Changing a minibinder against a pyridoxamine 5'-phosphate oxidase family protein

The target is a pyridoxamine 5'-phosphate oxidase family protein from a Planctomycetota bacterium, or possibly one domain of it.

Target sequence: MEGVLYHVSGTRARCLIDGELKQFLESGHVCVVATRDAGLRPDWGHAAGVRVLKDRCVLFLESTTGARSLNNLRDNGMIAAVISEPATHRSIQLKGRNARIREMNAAEKRLAARLAQSARQGVIEVGIAPRVAASWNFETLVAVEFELTGVFDATPGPKAGAEVK

Starting minibinder sequence: MTKEEWKEAVLEVANSYKDEVDKIFEEEGPSNELYHAFIENIAHPLNDLEYDDGIILYFDKETDEFKIKED

Backbone model:
């Protein structure tokens, strides 16, 4: 079979998010982050959510309990995150590099507040007590902006880990 | 850090996350399905940071423990 060239997964050199996937990621779901230091020691942290800008993301990281994660990001800029909807278990993993930490602007503060409230509501709807959900306090957030290098389906099941194009 | 040291470190981190999830579920008892979904949220991001292909962190639902397997 010569002369037929096809791409199995679209554009391999770019990780672009748009359409329905962008809407899902920006709907305010549980968001958990992983980083690691130069010696490869891992850490995890909470985020209020993400803003998707096609080939890059801004993640709103909780900064008081996330001090080690912030140091890891400053050192090497490598980040992984999962966004998971409690009611459906639909989960998407984002992989990134060249992460930069910065203060949120006013629009980002409003967005992060909406994402956090939506995530709290999502866990309440699946049976988590409202007092427990309210304890997820994201008043101390920083913006982490990174290049997307991978997007994967992390929904539990046989397709977990499959790349999303 | 050696491969074995990394395996121990990633399990420690995963278990610290599990401790937080266990607190959430301690007061309300949603389905085991929901609990396992929350627990598994950390596995993919931690696995994505691994530096040695074929080492996989996973949650064993029969033992309720995080474990490491190698492909």

All structures and binding outcomes here are computed predictions, and none comes from an experiment.

The first mutant, E28S, leaves predicted binding about the same. This binder loop glutamate only grazes target G127, and serine finds no steady partner, so little seems to be at stake. Elsewhere, binder E12 gains a salt bridge with target R41. The starting design remains the template, the best design so far, on which each swap is made.

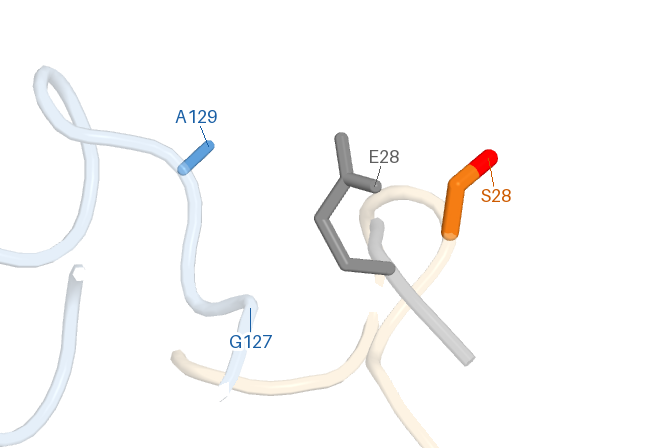
E28S near target G127 and A129, with the old side chain gray, the new one orange and target residues blue. Throughout, dashed lines are the polar contacts of just the one model drawn; the description keeps to bonds found in a majority of the models.

P45A, in the binder's second helix, is predicted to be harmless but brings no gain. Proline rests on target A80 and V82, whereas the smaller alanine only brushes these and V32, A34 and Q93. Binder N41 also loses its hydrogen bond to target S84. The template keeps proline.

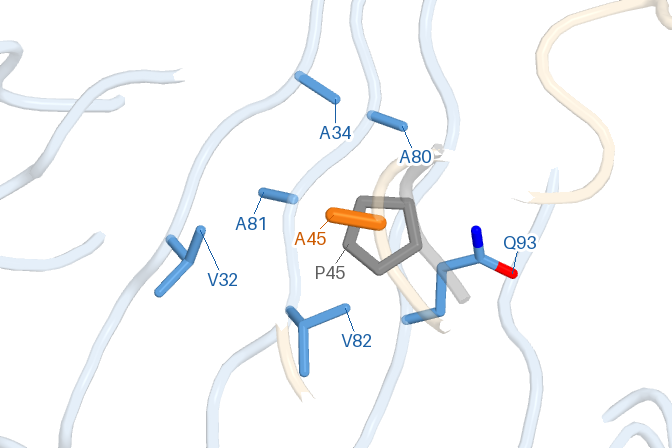
P45A with target V32, A34, A80, A81, V82 and Q93.

With P30A, the modelled interaction is essentially unchanged. The binder's loop proline lies just within reach of target V126 and I128, and alanine keeps a faint touch on I128. Contacts this light appear to matter little here, and the swap is set aside.

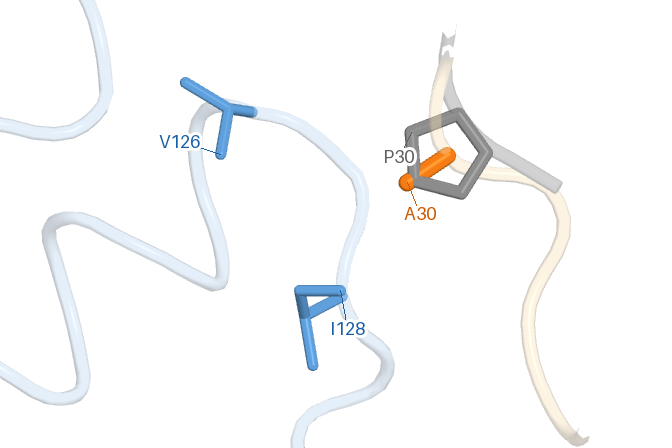
P30A beside target V126 and I128.

Y17I is expected to hurt. Tyrosine, in the binder's first helix, lies against target V32 and W44, a nonpolar surface well suited to an aromatic ring. The isoleucine mutant cannot be placed on the target with confidence, so its contacts are uncertain, though loss of the ring is a plausible cause. Tyrosine stays.

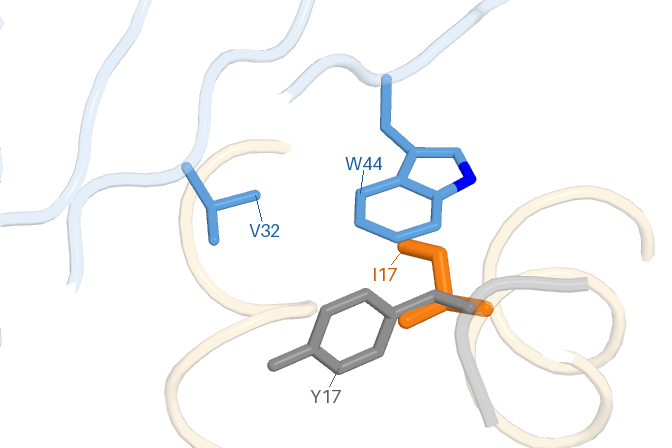
Y17I with target V32 and W44.

Predicted binding is stronger with D48Q. Aspartate, in the binder's second helix, hydrogen-bonds to target Q93 and lies against K95, while glutamine simply packs against Q93. Giving up a hydrogen bond does not obviously account for a gain, but a longer, neutral side chain may be easier to bury against these target strands than a charged one. This mutant becomes the template.

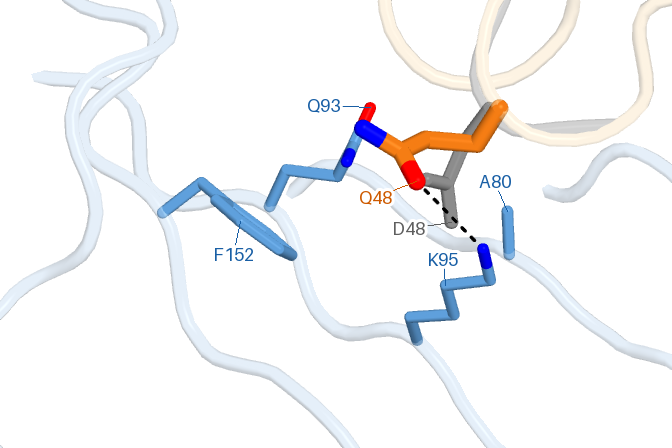
D48Q among target A80, Q93, K95 and F152.

Y17L makes the modelled interaction weaker and is dropped. Leucine keeps tyrosine's contact with target W44 but does not reach V32. Binder I42 shifts from target W44 to V32, and binder N41 picks up target P156. Together with the isoleucine result, this suggests that a smaller aliphatic side chain cannot replace the broad tyrosine ring.

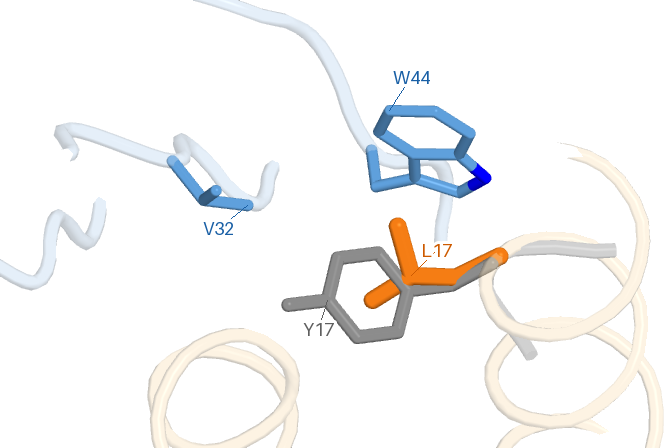
Y17L with target V32 and W44.

At the binder's N-terminus, M1Q is predicted to be harmful. Methionine lies along target R41, whereas glutamine merely skims G39, L40 and R41. Arginine has a hydrocarbon stem beneath its charged tip, which probably suits methionine better than a polar amide. A new contact between binder L46 and target P42 does not make up the difference, and methionine is retained.

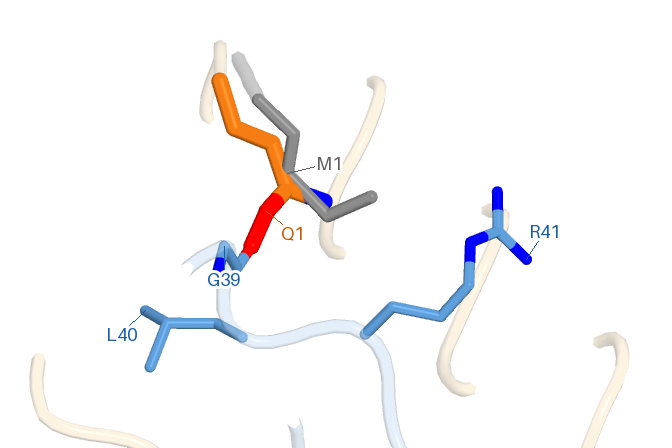
M1Q near target G39, L40 and R41.

Predicted binding is weaker with F25L. Phenylalanine, late in the binder's first helix, presses on target I128, but leucine makes only glancing contact with I128 and V132. Although binder F38 now meets I128, the smaller side chain seems to leave this hydrophobic patch less well covered. The template keeps phenylalanine.

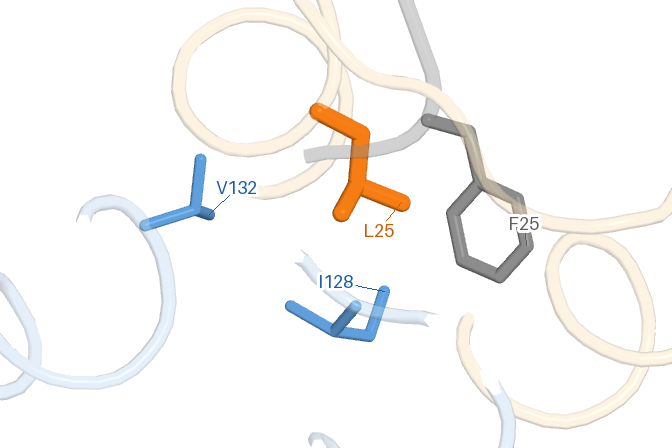
F25L against target I128 and V132.

E28W is expected to hurt. In the current template the binder's glutamate rests against target A129, and tryptophan holds no lasting contact with the target. Serine also lacked a partner, at no predicted cost in the starting design, so the trouble may lie in fitting a bulky ring into this loop. The swap is discarded.

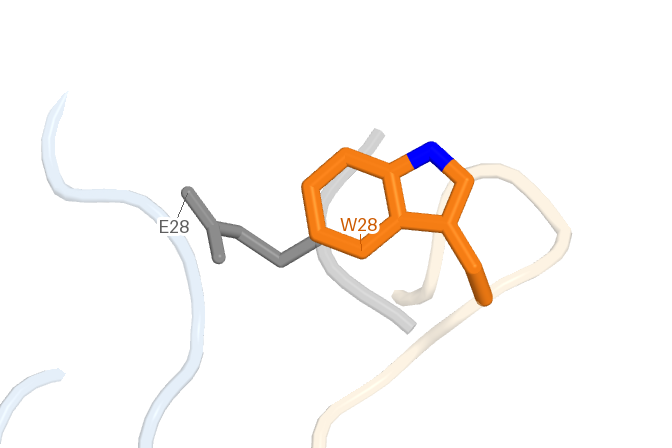
E28W with the old binder laid onto the new pose, where no target residue is close enough to be drawn.

E20Y makes little difference to predicted binding. In the binder's first helix, tyrosine preserves glutamate's packing against target W44 and adds a hydrogen bond to target W136. The extra bond yields no clear gain, perhaps because polar groups must give up water to form it. The template is unchanged.

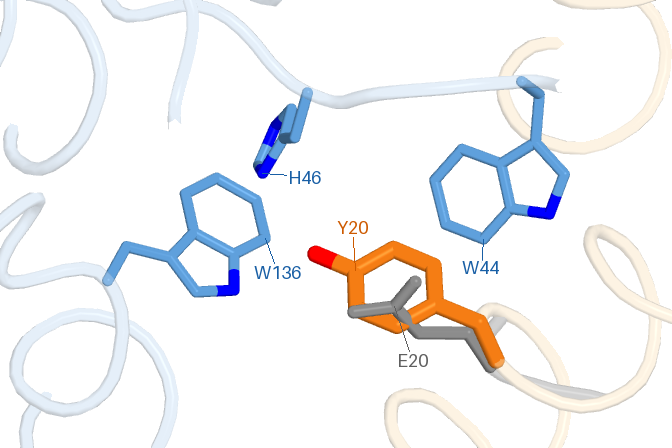
E20Y with target W44, H46 and W136.

P45A returns, now on the template carrying Q48, and the modelled interaction gets stronger. Proline sits on target A34, A80 and V82, while alanine touches these and V32 only lightly. The gains come nearby: the backbone of binder H44 and binder Q48 each hydrogen-bond to target Q93, and binder E50 settles against target K95.

Alanine restores the backbone NH that proline lacks and may let the helix seat differently. Since the same swap was neutral alongside D48, its benefit appears to depend on Q48. The new template carries both D48Q and P45A.

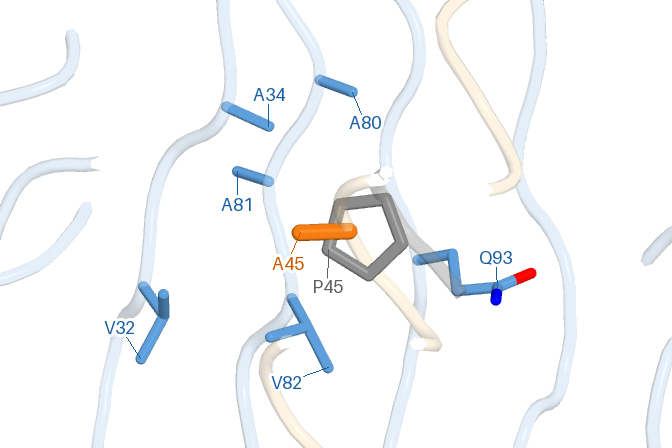
P45A in the Q48 background, with target V32, A34, A80, A81, V82 and Q93.

When P30A is repeated on this template, predicted binding is much weaker. The binder's proline now packs against target G127 and I128, and alanine only grazes these and V126. Binder E33 also loses contact with target H89, and binder L49 loses its backbone hydrogen bond to target R36. The ring was dispensable when it hardly met the target, but it now seems to supply useful packing and perhaps loop rigidity. Proline stays.

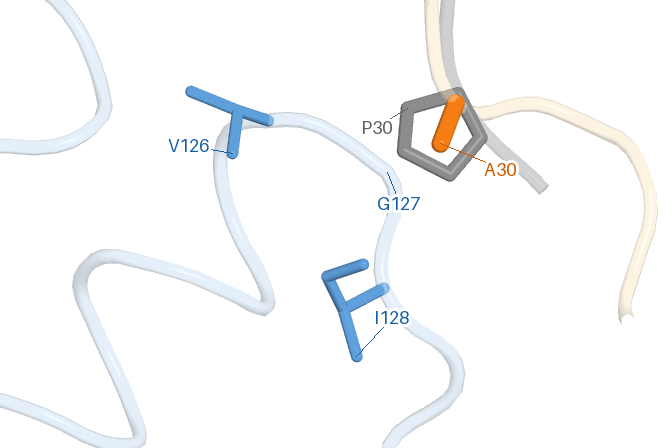
P30A beside target V126, G127 and I128.

A37K is predicted to be harmless, though no improvement. Alanine, in the binder's second helix, contacts target H89, and the longer lysine reaches both H89 and P156. That gain may be offset elsewhere, as binder E33 leaves target H89, binder L34 leaves target P86, and the backbone hydrogen bond from binder L49 to target R36 disappears. Lysine is not carried forward.

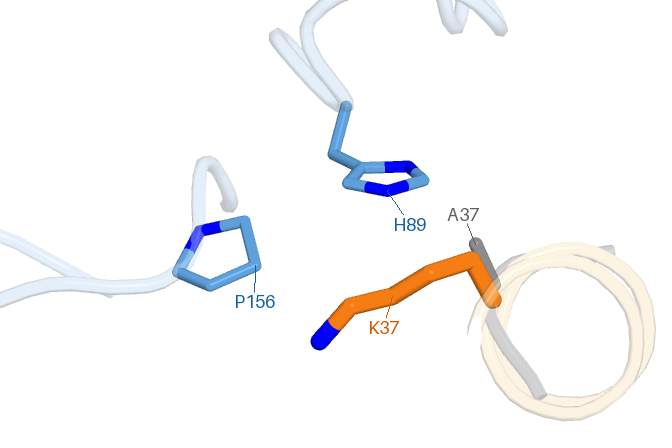
A37K with target H89 and P156.

The modelled interaction gets weaker with E50Q. This binder loop glutamate packs against target M78 and K95 and forms a salt bridge with K95. Glutamine is similar in size but uncharged, and it keeps no steady hold on the target, which points to the charge as the useful feature. Binder M1 and A9 gain contacts with target G39 and R41, respectively, without compensating. Glutamate is retained.

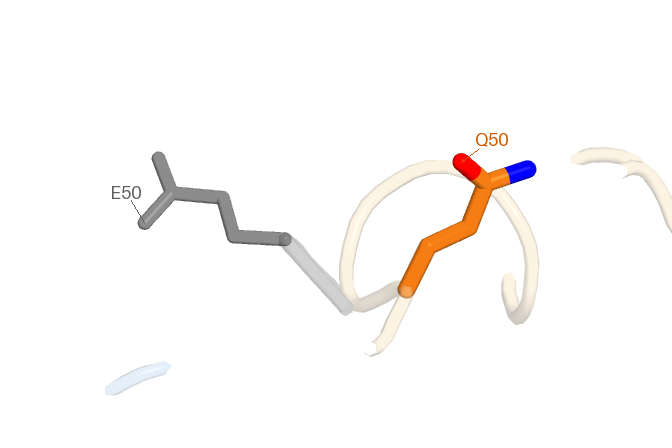
E50Q with the old binder laid onto the new pose, where no target residue lies near enough to be drawn.

A9E is predicted to be harmful. Alanine, in the binder's first helix, sits against target P42, whereas glutamate contacts target R41 and forms a salt bridge with it. The backbone hydrogen bond between binder L49 and target R36 is lost as well. The new charge pair may be worth less than the close fit of a small side chain, and the template keeps alanine.

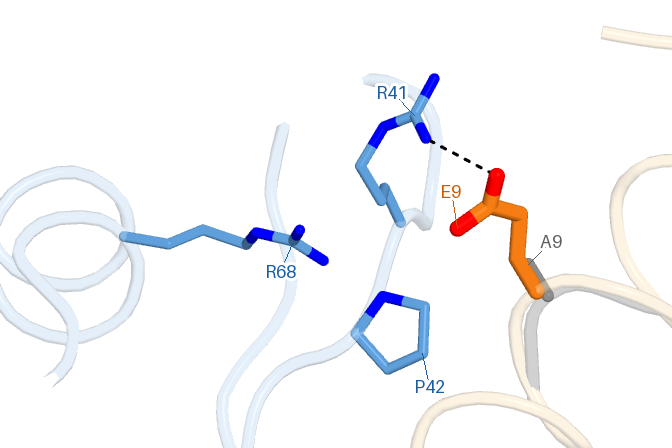
A9E near target R41, P42 and R68.

E27I weakens predicted binding and is not kept. The binder's loop glutamate forms a salt bridge with target R131, which isoleucine trades for packing against target V132. The nonpolar contact seems a poor substitute for a negative charge beside this arginine.

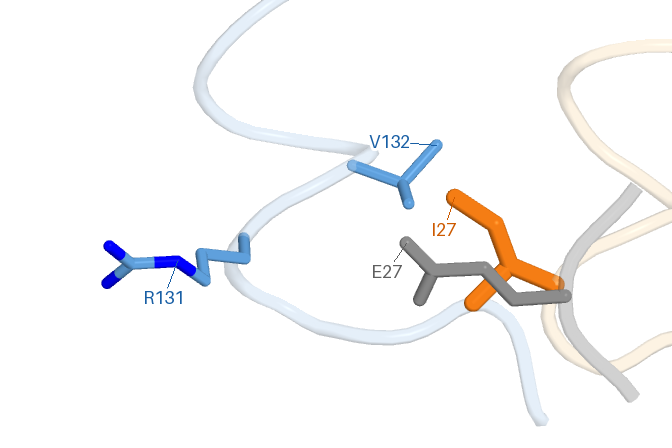
E27I with target R131 and V132.

V13T is expected to help. Valine, in the binder's first helix, packs against target P42, D43 and W44. Threonine has nearly the same shape and keeps this packing, while its hydroxyl allows a hydrogen bond to the P42 backbone. Adding that bond without disturbing the fit is the likely source of the gain.

Elsewhere, binder A9, A45 and L46 gain contacts with target R41, A81 and P42, respectively. Binder L34 parts from target P86, and binder L49 loses its backbone hydrogen bond to target R36. This mutant becomes the template.

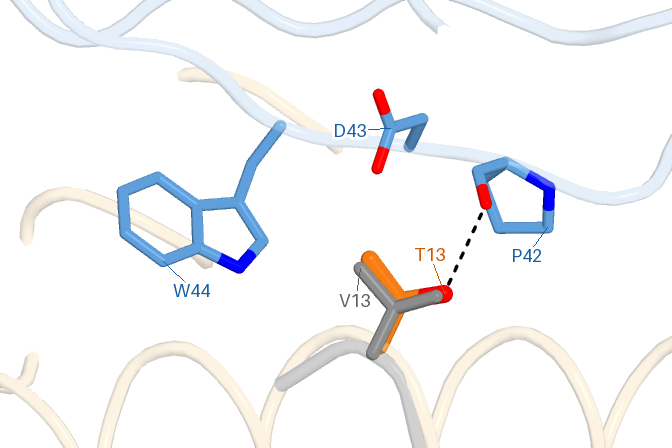
V13T against target P42, D43 and W44.

With L34F, the modelled interaction gets much weaker. Leucine, in the binder's second helix, packs against target V126. Phenylalanine keeps that contact and adds target H89, while binder A45 loses touch with target A81. These changes alone hardly explain so large a drop, although the bigger ring may push the helix out of its preferred position. Leucine stays.

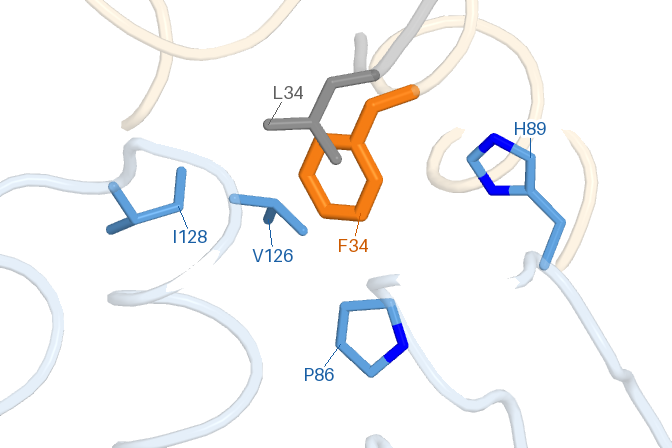
L34F among target P86, H89, V126 and I128.

The best design overall carries D48Q, P45A and V13T. Its predicted binding is much stronger than that of the starting design, and its interface is modelled with confidence.

Final minibinder sequence: MTKEEWKEAVLETANSYKDEVDKIFEEEGPSNELYHAFIENIAHALNQLEYDDGIILYFDKETDEFKIKED

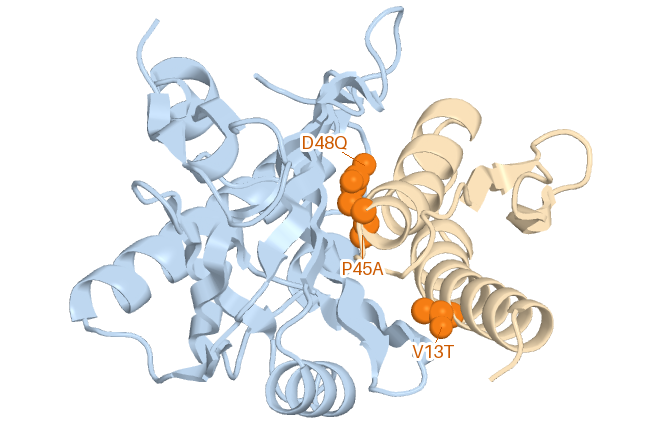
The whole final complex, with the target pale blue, the binder pale orange and the side chains that differ from the start as orange spheres.

The predictions favor a binder that covers the target's nonpolar surfaces with closely fitted side chains. Along the target stretch from L40 to W44, they favor binder M1 against R41, a small residue at binder position 9, and threonine at 13 to bond with the P42 backbone. Binder Y17 supplies a ring over target V32 and W44. Around target V126 and I128, the preferred binder residues are aromatic F25, rigid P30 and moderately sized L34. Binder W6, I24, F38 and L49 add further packing in the model, but their side-chain needs are untested.

Against the target strands bearing A80, V82 and Q93, the predictions favor a small alanine at binder position 45 together with a neutral glutamine at 48. They also favor negative charges at binder positions 27 and 50, facing target R131 and K95.

The swaps to avoid, by these predictions, are those that replace the rings at binder positions 17 and 25 with smaller aliphatic groups, remove P30 once it packs against the target, or neutralize E27 or E50. Glutamine at binder position 1, glutamate at 9, tryptophan at 28 and phenylalanine at 34 are also disfavored. Binder positions 20 and 37 tolerate the larger residues tried, but their added contacts bring no clear predicted gain.